# Fitting a nanobody to the thioesterase YigI

This site on YigI, a medium/long-chain acyl-CoA thioesterase from Actinomycetes, poses a mixed chemical problem. A binder must cover a helix where small side chains lie among charged ones, while also accommodating a hydrophobic patch and the polar backbone of a neighbouring strand. All structures and outcomes here are computed, not measured.

Target sequence: MFTIEEGRAVLQAQPFSRLLGTELTEVDADERAVTLQLDLRDELRQQHGFLHGGVIAYLADNALTFAGGLVLGPSVLTGSVNLDYLRPVSAGPVRARATVVEVAGRTAICAVQVSSADDVCAVAQGRVRLVG

Starting nanobody: DVQLVESGGGLVQAGGSLGLSCAASGTISRMNTMGWYRQAPGKQREMVATSDSDGTTTYADSAKGRFTISRDNAKNTVYLQMNSLKPEDTAVYYCNYVDLGAIRLGEVYWGQGTQVTVSS

Here is the predicted structure of the unmutated complex.
Amino acid sequence: MFTIEEGRAVLQAQPFSRLLGTELTEVDADERAVTLQLDLRDELRQQHGFLHGGVIAYLADNALTFAGGLVLGPSVLTGSVNLDYLRPVSAGPVRARATVVEVAGRTAICAVQVSSADDVCAVAQGRVRLVG
Amino acid sequence: DVQLVESGGGLVQAGGSLGLSCAASGTISRMNTMGWYRQAPGKQREMVATSDSDGTTTYADSAKGRFTISRDNAKNTVYLQMNSLKPEDTAVYYCNYVDLGAIRLGEVYWGQGTQVTVSS
Repeated sequence: MFTIEEGRAVLQAQPFSRLLGTELTEVDADERAVTLQLDLRDELRQQHGFLHGGVIAYLADNALTFAGGLVLGPSVLTGSVNLDYLRPVSAGPVRARATVVEVAGRTAICAVQVSSADDVCAVAQGRVRLVG
Repeated sequence: DVQLVESGGGLVQAGGSLGLSCAASGTISRMNTMGWYRQAPGKQREMVATSDSDGTTTYADSAKGRFTISRDNAKNTVYLQMNSLKPEDTAVYYCNYVDLGAIRLGEVYWGQGTQVTVSS
């Protein structure tokens, strides 16, 4: 559907993604998957030095939306995100790989694994819907 | 739909200057990002500079201090002034438009590309 070049242009147009330094590193149309990545910086740490859970949630949210957009097209919104935090993150890069689980009409159900150093640190499932 | 018309490319000696222009027409959203990307042979397309409709600008490290992006919202036109050009700036330069309406991802449009060649 969209190319990695198009996905990167979308990401560049997102002010919060620019602030966080998020990169699109993979678009796999065959697997219906995308990968977003960011480096851990001191500004992204919570008060005990781990990556802030809100950044993990942002990354999962944005990744699942890109995956839904891959199968539905660009005019999508996130409808829901359910996120489970599994372990703290102290080092980057942090990667969120989102895959499409199922498509029903104008809706895609997507799953996300968020990882650091090959350890899964969070998992999510969400709903992306075509608007307009 | 959005159509993009680019102009201003060409051949220039190292150290010289060029100005690029890109006008957007069609169904133009109030919130959008316009900008310039470039692609050299055998390389991935990379961001050079972007300008949001609210005036926020972003530059690649390779462009900072040498290139200036500006835009005229009334004409839906973005400009890239390129100074102190180097042979490594040689590439096809693409105008980019991203529709930022109420939707998360937005539609992406590209111009046809304009060649910039910097001779040593």

Numbering is sequential along each chain, without an antibody scheme. Each step mutates the reference, the best design so far, and is compared with it.

## 1. T33I+E107M

Binder T33, in CDR1, rests against target A13, while E107, in CDR3, meets target P74. The pair is predicted to impair binding severely. No reliable complex emerges, so contacts cannot say which mutation is responsible.

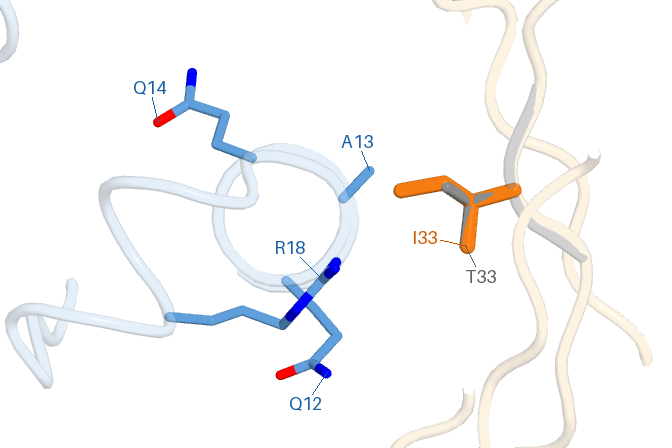
T33I is overlaid on the reference pose near target A13 and Q14, with the old side chain gray, the new one orange and target residues blue. In every panel, a dashed line is a polar contact in that particular model; only those that persist from model to model count as bonds in the text.

## 2. T58N+L105F

In CDR2, T58 grazes target Q12 and R18. In CDR3, L105 nestles among target V10, T65, F66, G69, P74 and V76. The change is expected to hurt binding. N58 now leans on R18, and F105 reaches target F2 but leaves G69. These exchanges offer no clear explanation.

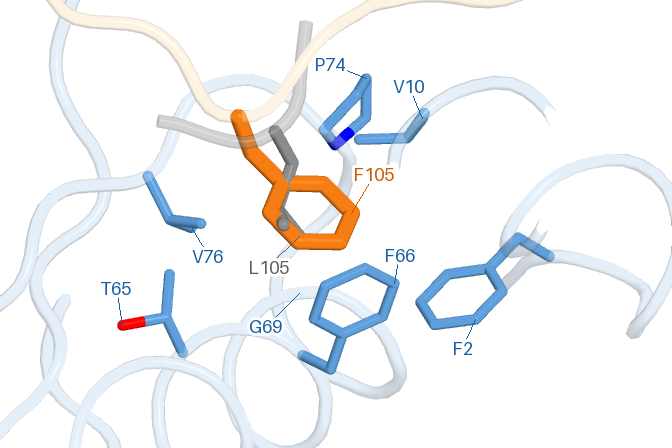
L105F is shown among target F2, V10, F66 and P74.

## 3. I103T

CDR3 residue I103 only brushes V76 and L77 on the target strand. Threonine is computed to be favorable, and this variant becomes the reference. T103 settles against target S75, while binder R104 gains a hydrogen bond to target T78. A smaller, polar side chain may let the loop lie better along the strand.

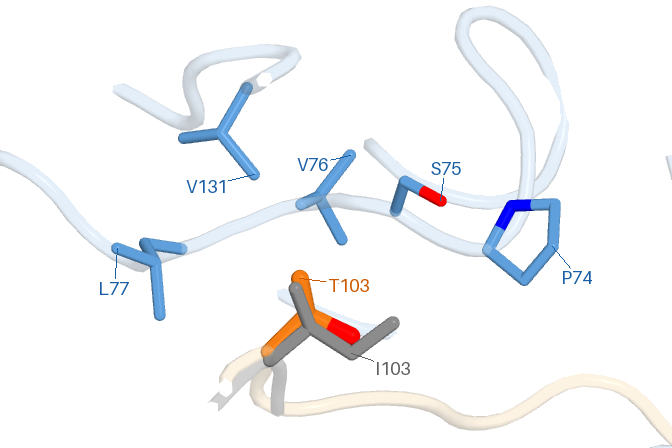
I103T appears beside target S75, V76 and L77.

## 4. T103S+G106H

Binder T103 contacts target S75, and G106 lightly touches target V10 and P74. The variant is much less likely to bind, by the model. S103 keeps its contact and H106 adds little, while binder R104 gains target L77 and binder L105 loses V10. Replacing glycine may distort the loop, though its effect is not isolated.

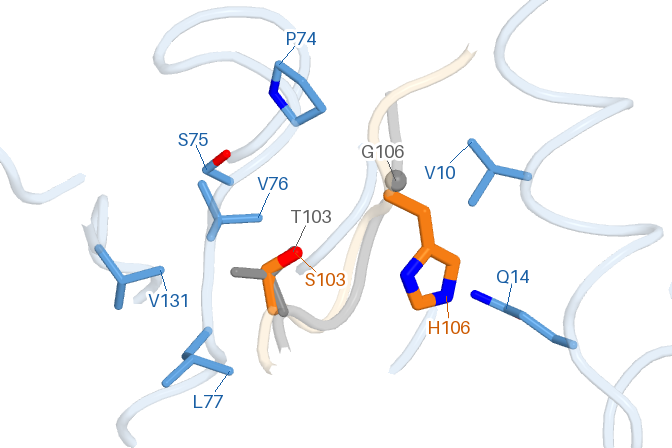
T103S+G106H is drawn with target V10, Q14, P74 and S75.

## 5. A102R+E107L

In CDR3, A102 skims target L77 and E107 lies against target P74. The pair is predicted to improve binding and is carried forward.

Neither new side chain makes much contact. Instead, binder L100 reaches target Q14, and binder R104 adds a backbone hydrogen bond to Q14 and a hydrogen bond to target N62. Binder L105 gives up target V10 and T65. The benefit may come indirectly, from a resettled loop.

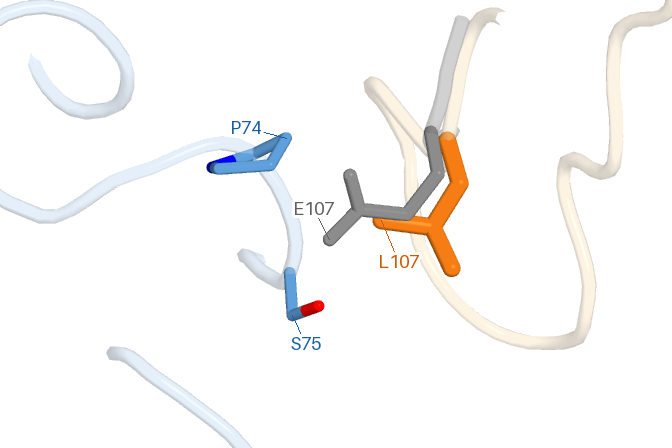
E107L is shown next to target P74 and S75.

## 6. T33I

Binder T33 still sits against A13 on the target helix. Isoleucine alone is computed to be strongly unfavorable. The model finds no dependable placement, echoing step 1. The position may lack room for the larger side chain or may need the hydroxyl.

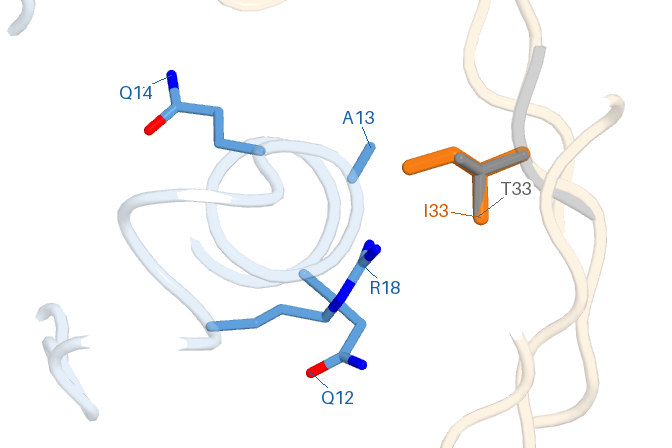
T33I is superimposed on the reference pose by target Q12, A13 and Q14.

## 7. T50D+L100P+V108R

CDR2 residue T50 hydrogen-bonds to target Q12. In CDR3, L100 covers target A13 and Q14, and V108 meets target E6. Together the mutations are expected to hurt binding badly. No trustworthy pose remains. Two new charges and a backbone-restricting proline are all plausible causes.

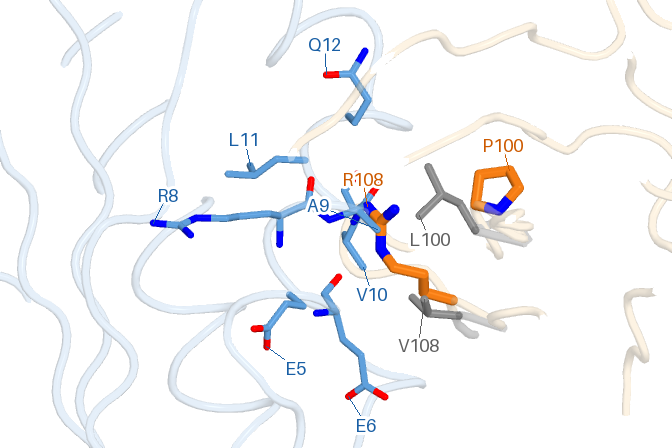
V108R and L100P are laid onto the reference pose near target E6, A9 and V10.

## 8. T58N+L105F

Binder T58 now rests on target R18, and L105 contacts target F2, F66, G69, P74 and V76. The pair is again predicted to impair binding. F105 gains V10 but loses G69 and V76, which binder T103 now touches. The T50 and R104 hydrogen bonds to target Q12 and N62, respectively, disappear, as does L100's contact with target Q14. The cost may therefore be spread across the interface.

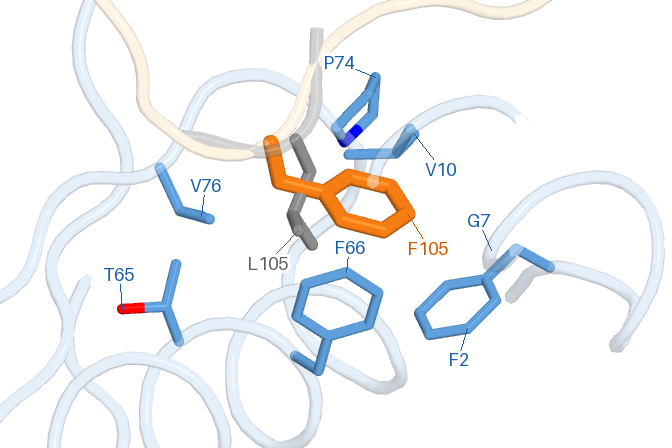
L105F is viewed with target F2, V10, F66 and V76.

## 9. V98F+L100Y+G106K

In CDR3, V98 covers target A9 and A13, L100 meets A13 and Q14, and G106 forms a backbone-to-backbone hydrogen bond with target P74. By the model, this variant is far less likely to bind. Its placement is uncertain, perhaps because three enlarged side chains crowd a close fit.

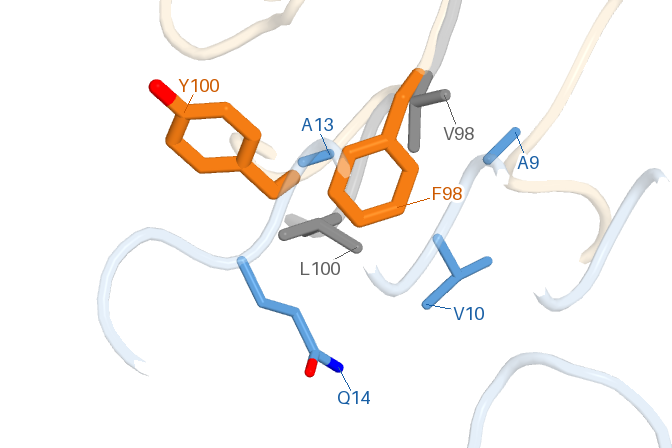
V98F and L100Y are overlaid on the reference pose beside target A9, A13 and Q14.

## 10. V98P

Binder V98 lies over the methyl groups of target A9 and A13. Proline is computed to be highly unfavorable. No convincing complex forms. Proline removes a backbone NH and restricts conformation, which may disturb the base of CDR3.

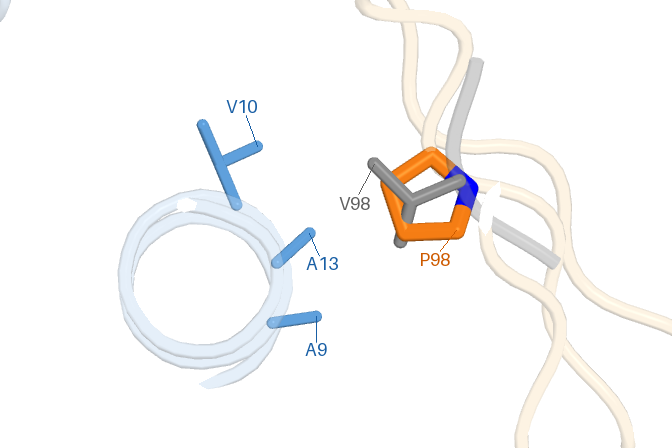
V98P is shown facing target A9, V10 and A13.

## 11. V98Y

Tyrosine replaces the same valine over target A9 and A13. It is expected to hurt binding greatly. The pose is again unresolved, and the ring is probably too bulky. Together with step 10, this suggests a need for both compact size and an ordinary backbone.

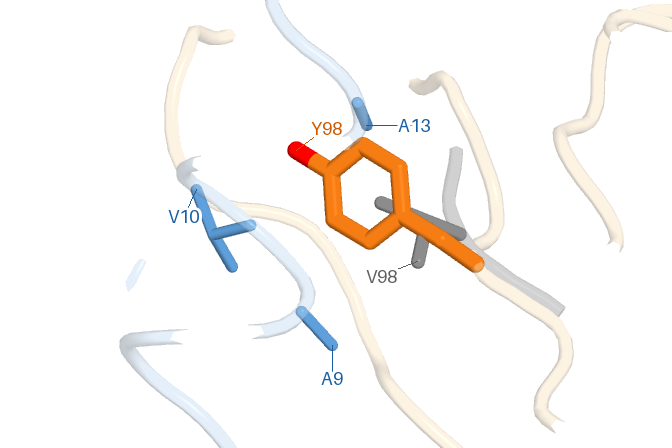
V98Y appears opposite target A9, V10 and A13.

## 12. N96W+T103W

At the base of CDR3, N96 scarcely reaches target A9, while T103 touches target S75. The pair is predicted to impair binding sharply. The model cannot place the nanobody with confidence, and either tryptophan could be too large.

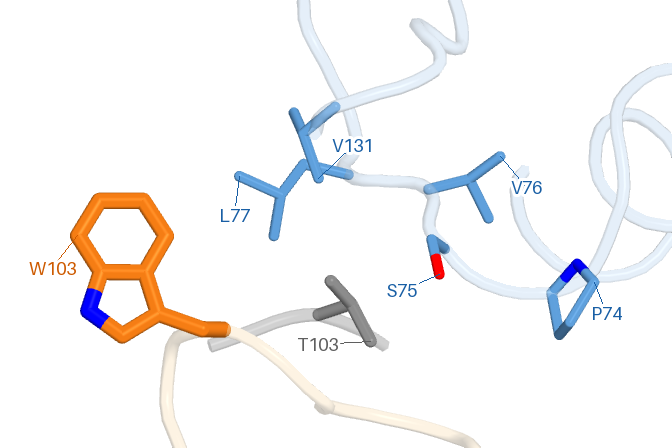
T103W is superimposed on the reference pose near target S75, V76 and L77.

## 13. I28L+R104D+L105F

CDR1 residue I28 has no lasting target contact. Binder R104 forms a salt bridge with target D61, touches T65, and hydrogen-bonds to Q14, N62, V76 and T78. Binder L105 sits among target F2, F66, G69, P74 and V76. The combination is expected to help binding and becomes the reference.

D104 gives up the salt bridge but keeps the backbone pairing with V76, rests against target L77 and bonds to the T78 backbone. Binder T103 adds hydrogen bonds to the backbones of P74 and V76, and F105 contacts F2, V10, F66 and P74. Binder T58 gains a hydrogen bond to target R18, while L100 loses target Q14.

Closer bonding along the target backbone may outweigh arginine's lost contacts. No single mutation can take the credit, and L105F also appears in the unfavorable steps 2 and 8.

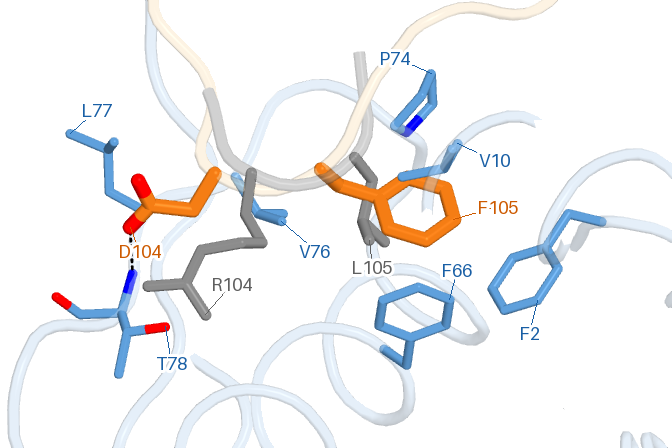
L105F and R104D are drawn with target F2, F66, V76, L77 and T78.

## 14. V108H

Binder V108 lies against target E6 and A9. Histidine is computed to be very unfavorable. No reliable pose results. A larger, polar ring probably fits poorly this close to the helix.

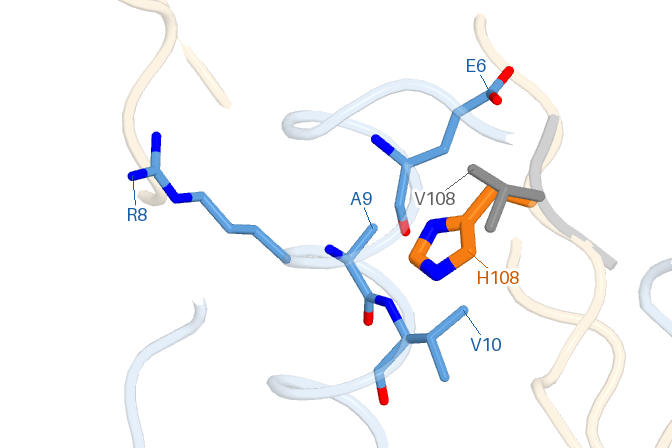
V108H is laid onto the reference pose beside target E6 and A9.

## 15. T33S+D52I

Binder T33 touches target A13, and D52, in CDR2, forms a salt bridge with target R18. The model makes this variant much less likely to bind. S33 retains A13 and I52 contacts A13, P15 and R18, but the salt bridge vanishes along with binder T50's hydrogen bond to target Q12. Added nonpolar contact seems a poor substitute, though T33S may also contribute.

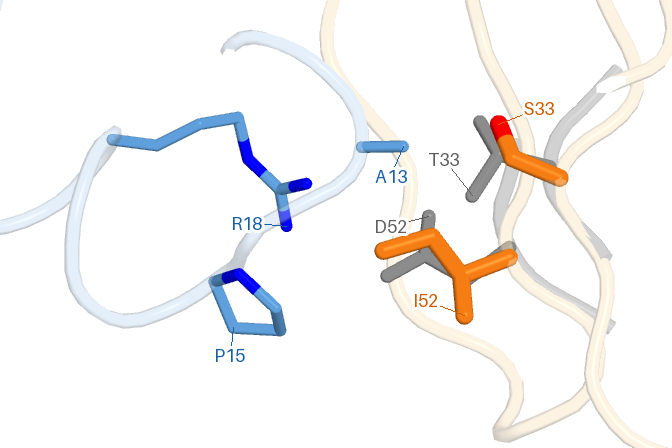
D52I and T33S are shown with target A13, P15 and R18.

## 16. T103S+F105H

Binder T103 touches target S75 and bonds to the P74 and V76 backbones, while F105 meets target F2, V10, F66 and P74. The pair is predicted to impair binding.

S103 keeps both bonds but loses S75. H105 keeps the ring's neighbours and adds a backbone hydrogen bond to target Q14. Despite some gains elsewhere, binder T58 loses target R18 and binder V108 loses target E6. Histidine may be too polar for this patch, or threonine's methyl group may be missed.

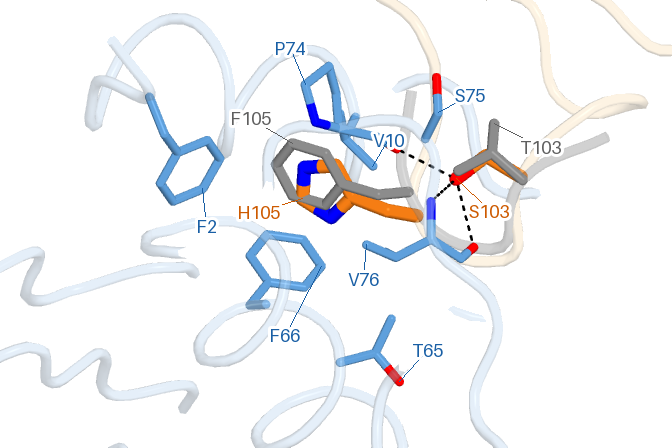
F105H and T103S appear among target F2, V10, F66, P74 and S75.

## 17. T103I

This mutation restores the starting isoleucine where T103 contacts target S75 and bonds to the P74 and V76 backbones. It is expected to hurt binding severely. No dependable complex is found. Isoleucine lacks a hydroxyl, which may matter more in the remodelled loop than it does in the starting design.

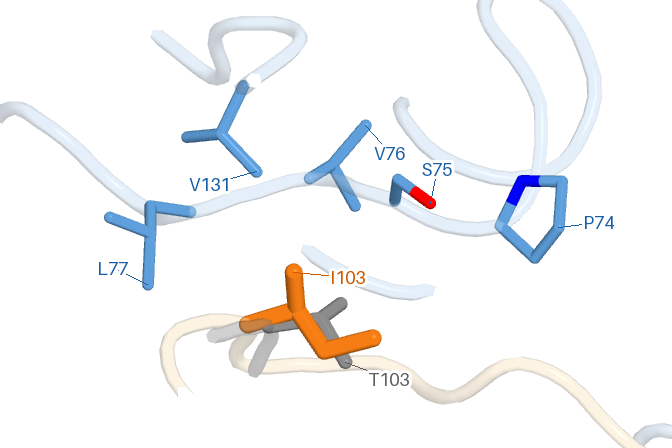
T103I is shown alongside target P74, S75 and V76.

## The resulting design

The best design is that of step 13, carrying I28L+A102R+I103T+R104D+L105F+E107L. By the model, it is far more likely to bind than the start, and its interface is predicted with confidence.

Final nanobody: DVQLVESGGGLVQAGGSLGLSCAASGTLSRMNTMGWYRQAPGKQREMVATSDSDGTTTYADSAKGRFTISRDNAKNTVYLQMNSLKPEDTAVYYCNYVDLGRTDFGLVYWGQGTQVTVSS

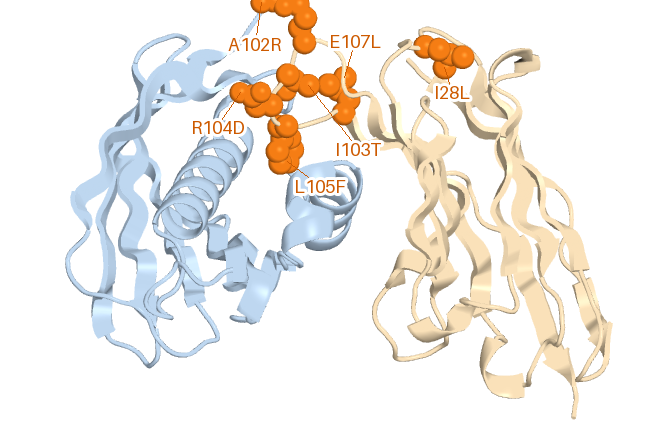
The whole complex shows the target in pale blue and the binder in pale orange, with side chains that differ from the start as orange spheres.

## What YigI wants from a binder

Against the target helix around A9 and A13, the predictions favor compact binder residues: T33, V98 and V108. Every single substitution tried at these positions is strongly disfavored, which argues against extra bulk at any of them and against proline at 98. Binder L100 and framework residues Y37, Q44, M47 and W110 complete this face, although none is tested alone.

Near target Q12 and R18, the favored design keeps polar partners: T50 and T58 for hydrogen bonds and acidic D52 for a salt bridge. The evidence here comes only from combined mutations.

Along target P74 to T78, the predictions favor hydrogen bonds to the backbone, with threonine rather than isoleucine at binder position 103 as the clearest preference. D104 and G106 extend that bonding, while a hydrophobic residue at 105 covers target F2, V10 and F66. Phenylalanine there is favored only in the company of I28L and R104D. Variants with histidine at 105 or a large side chain at 106 are disfavored, though always alongside other mutations.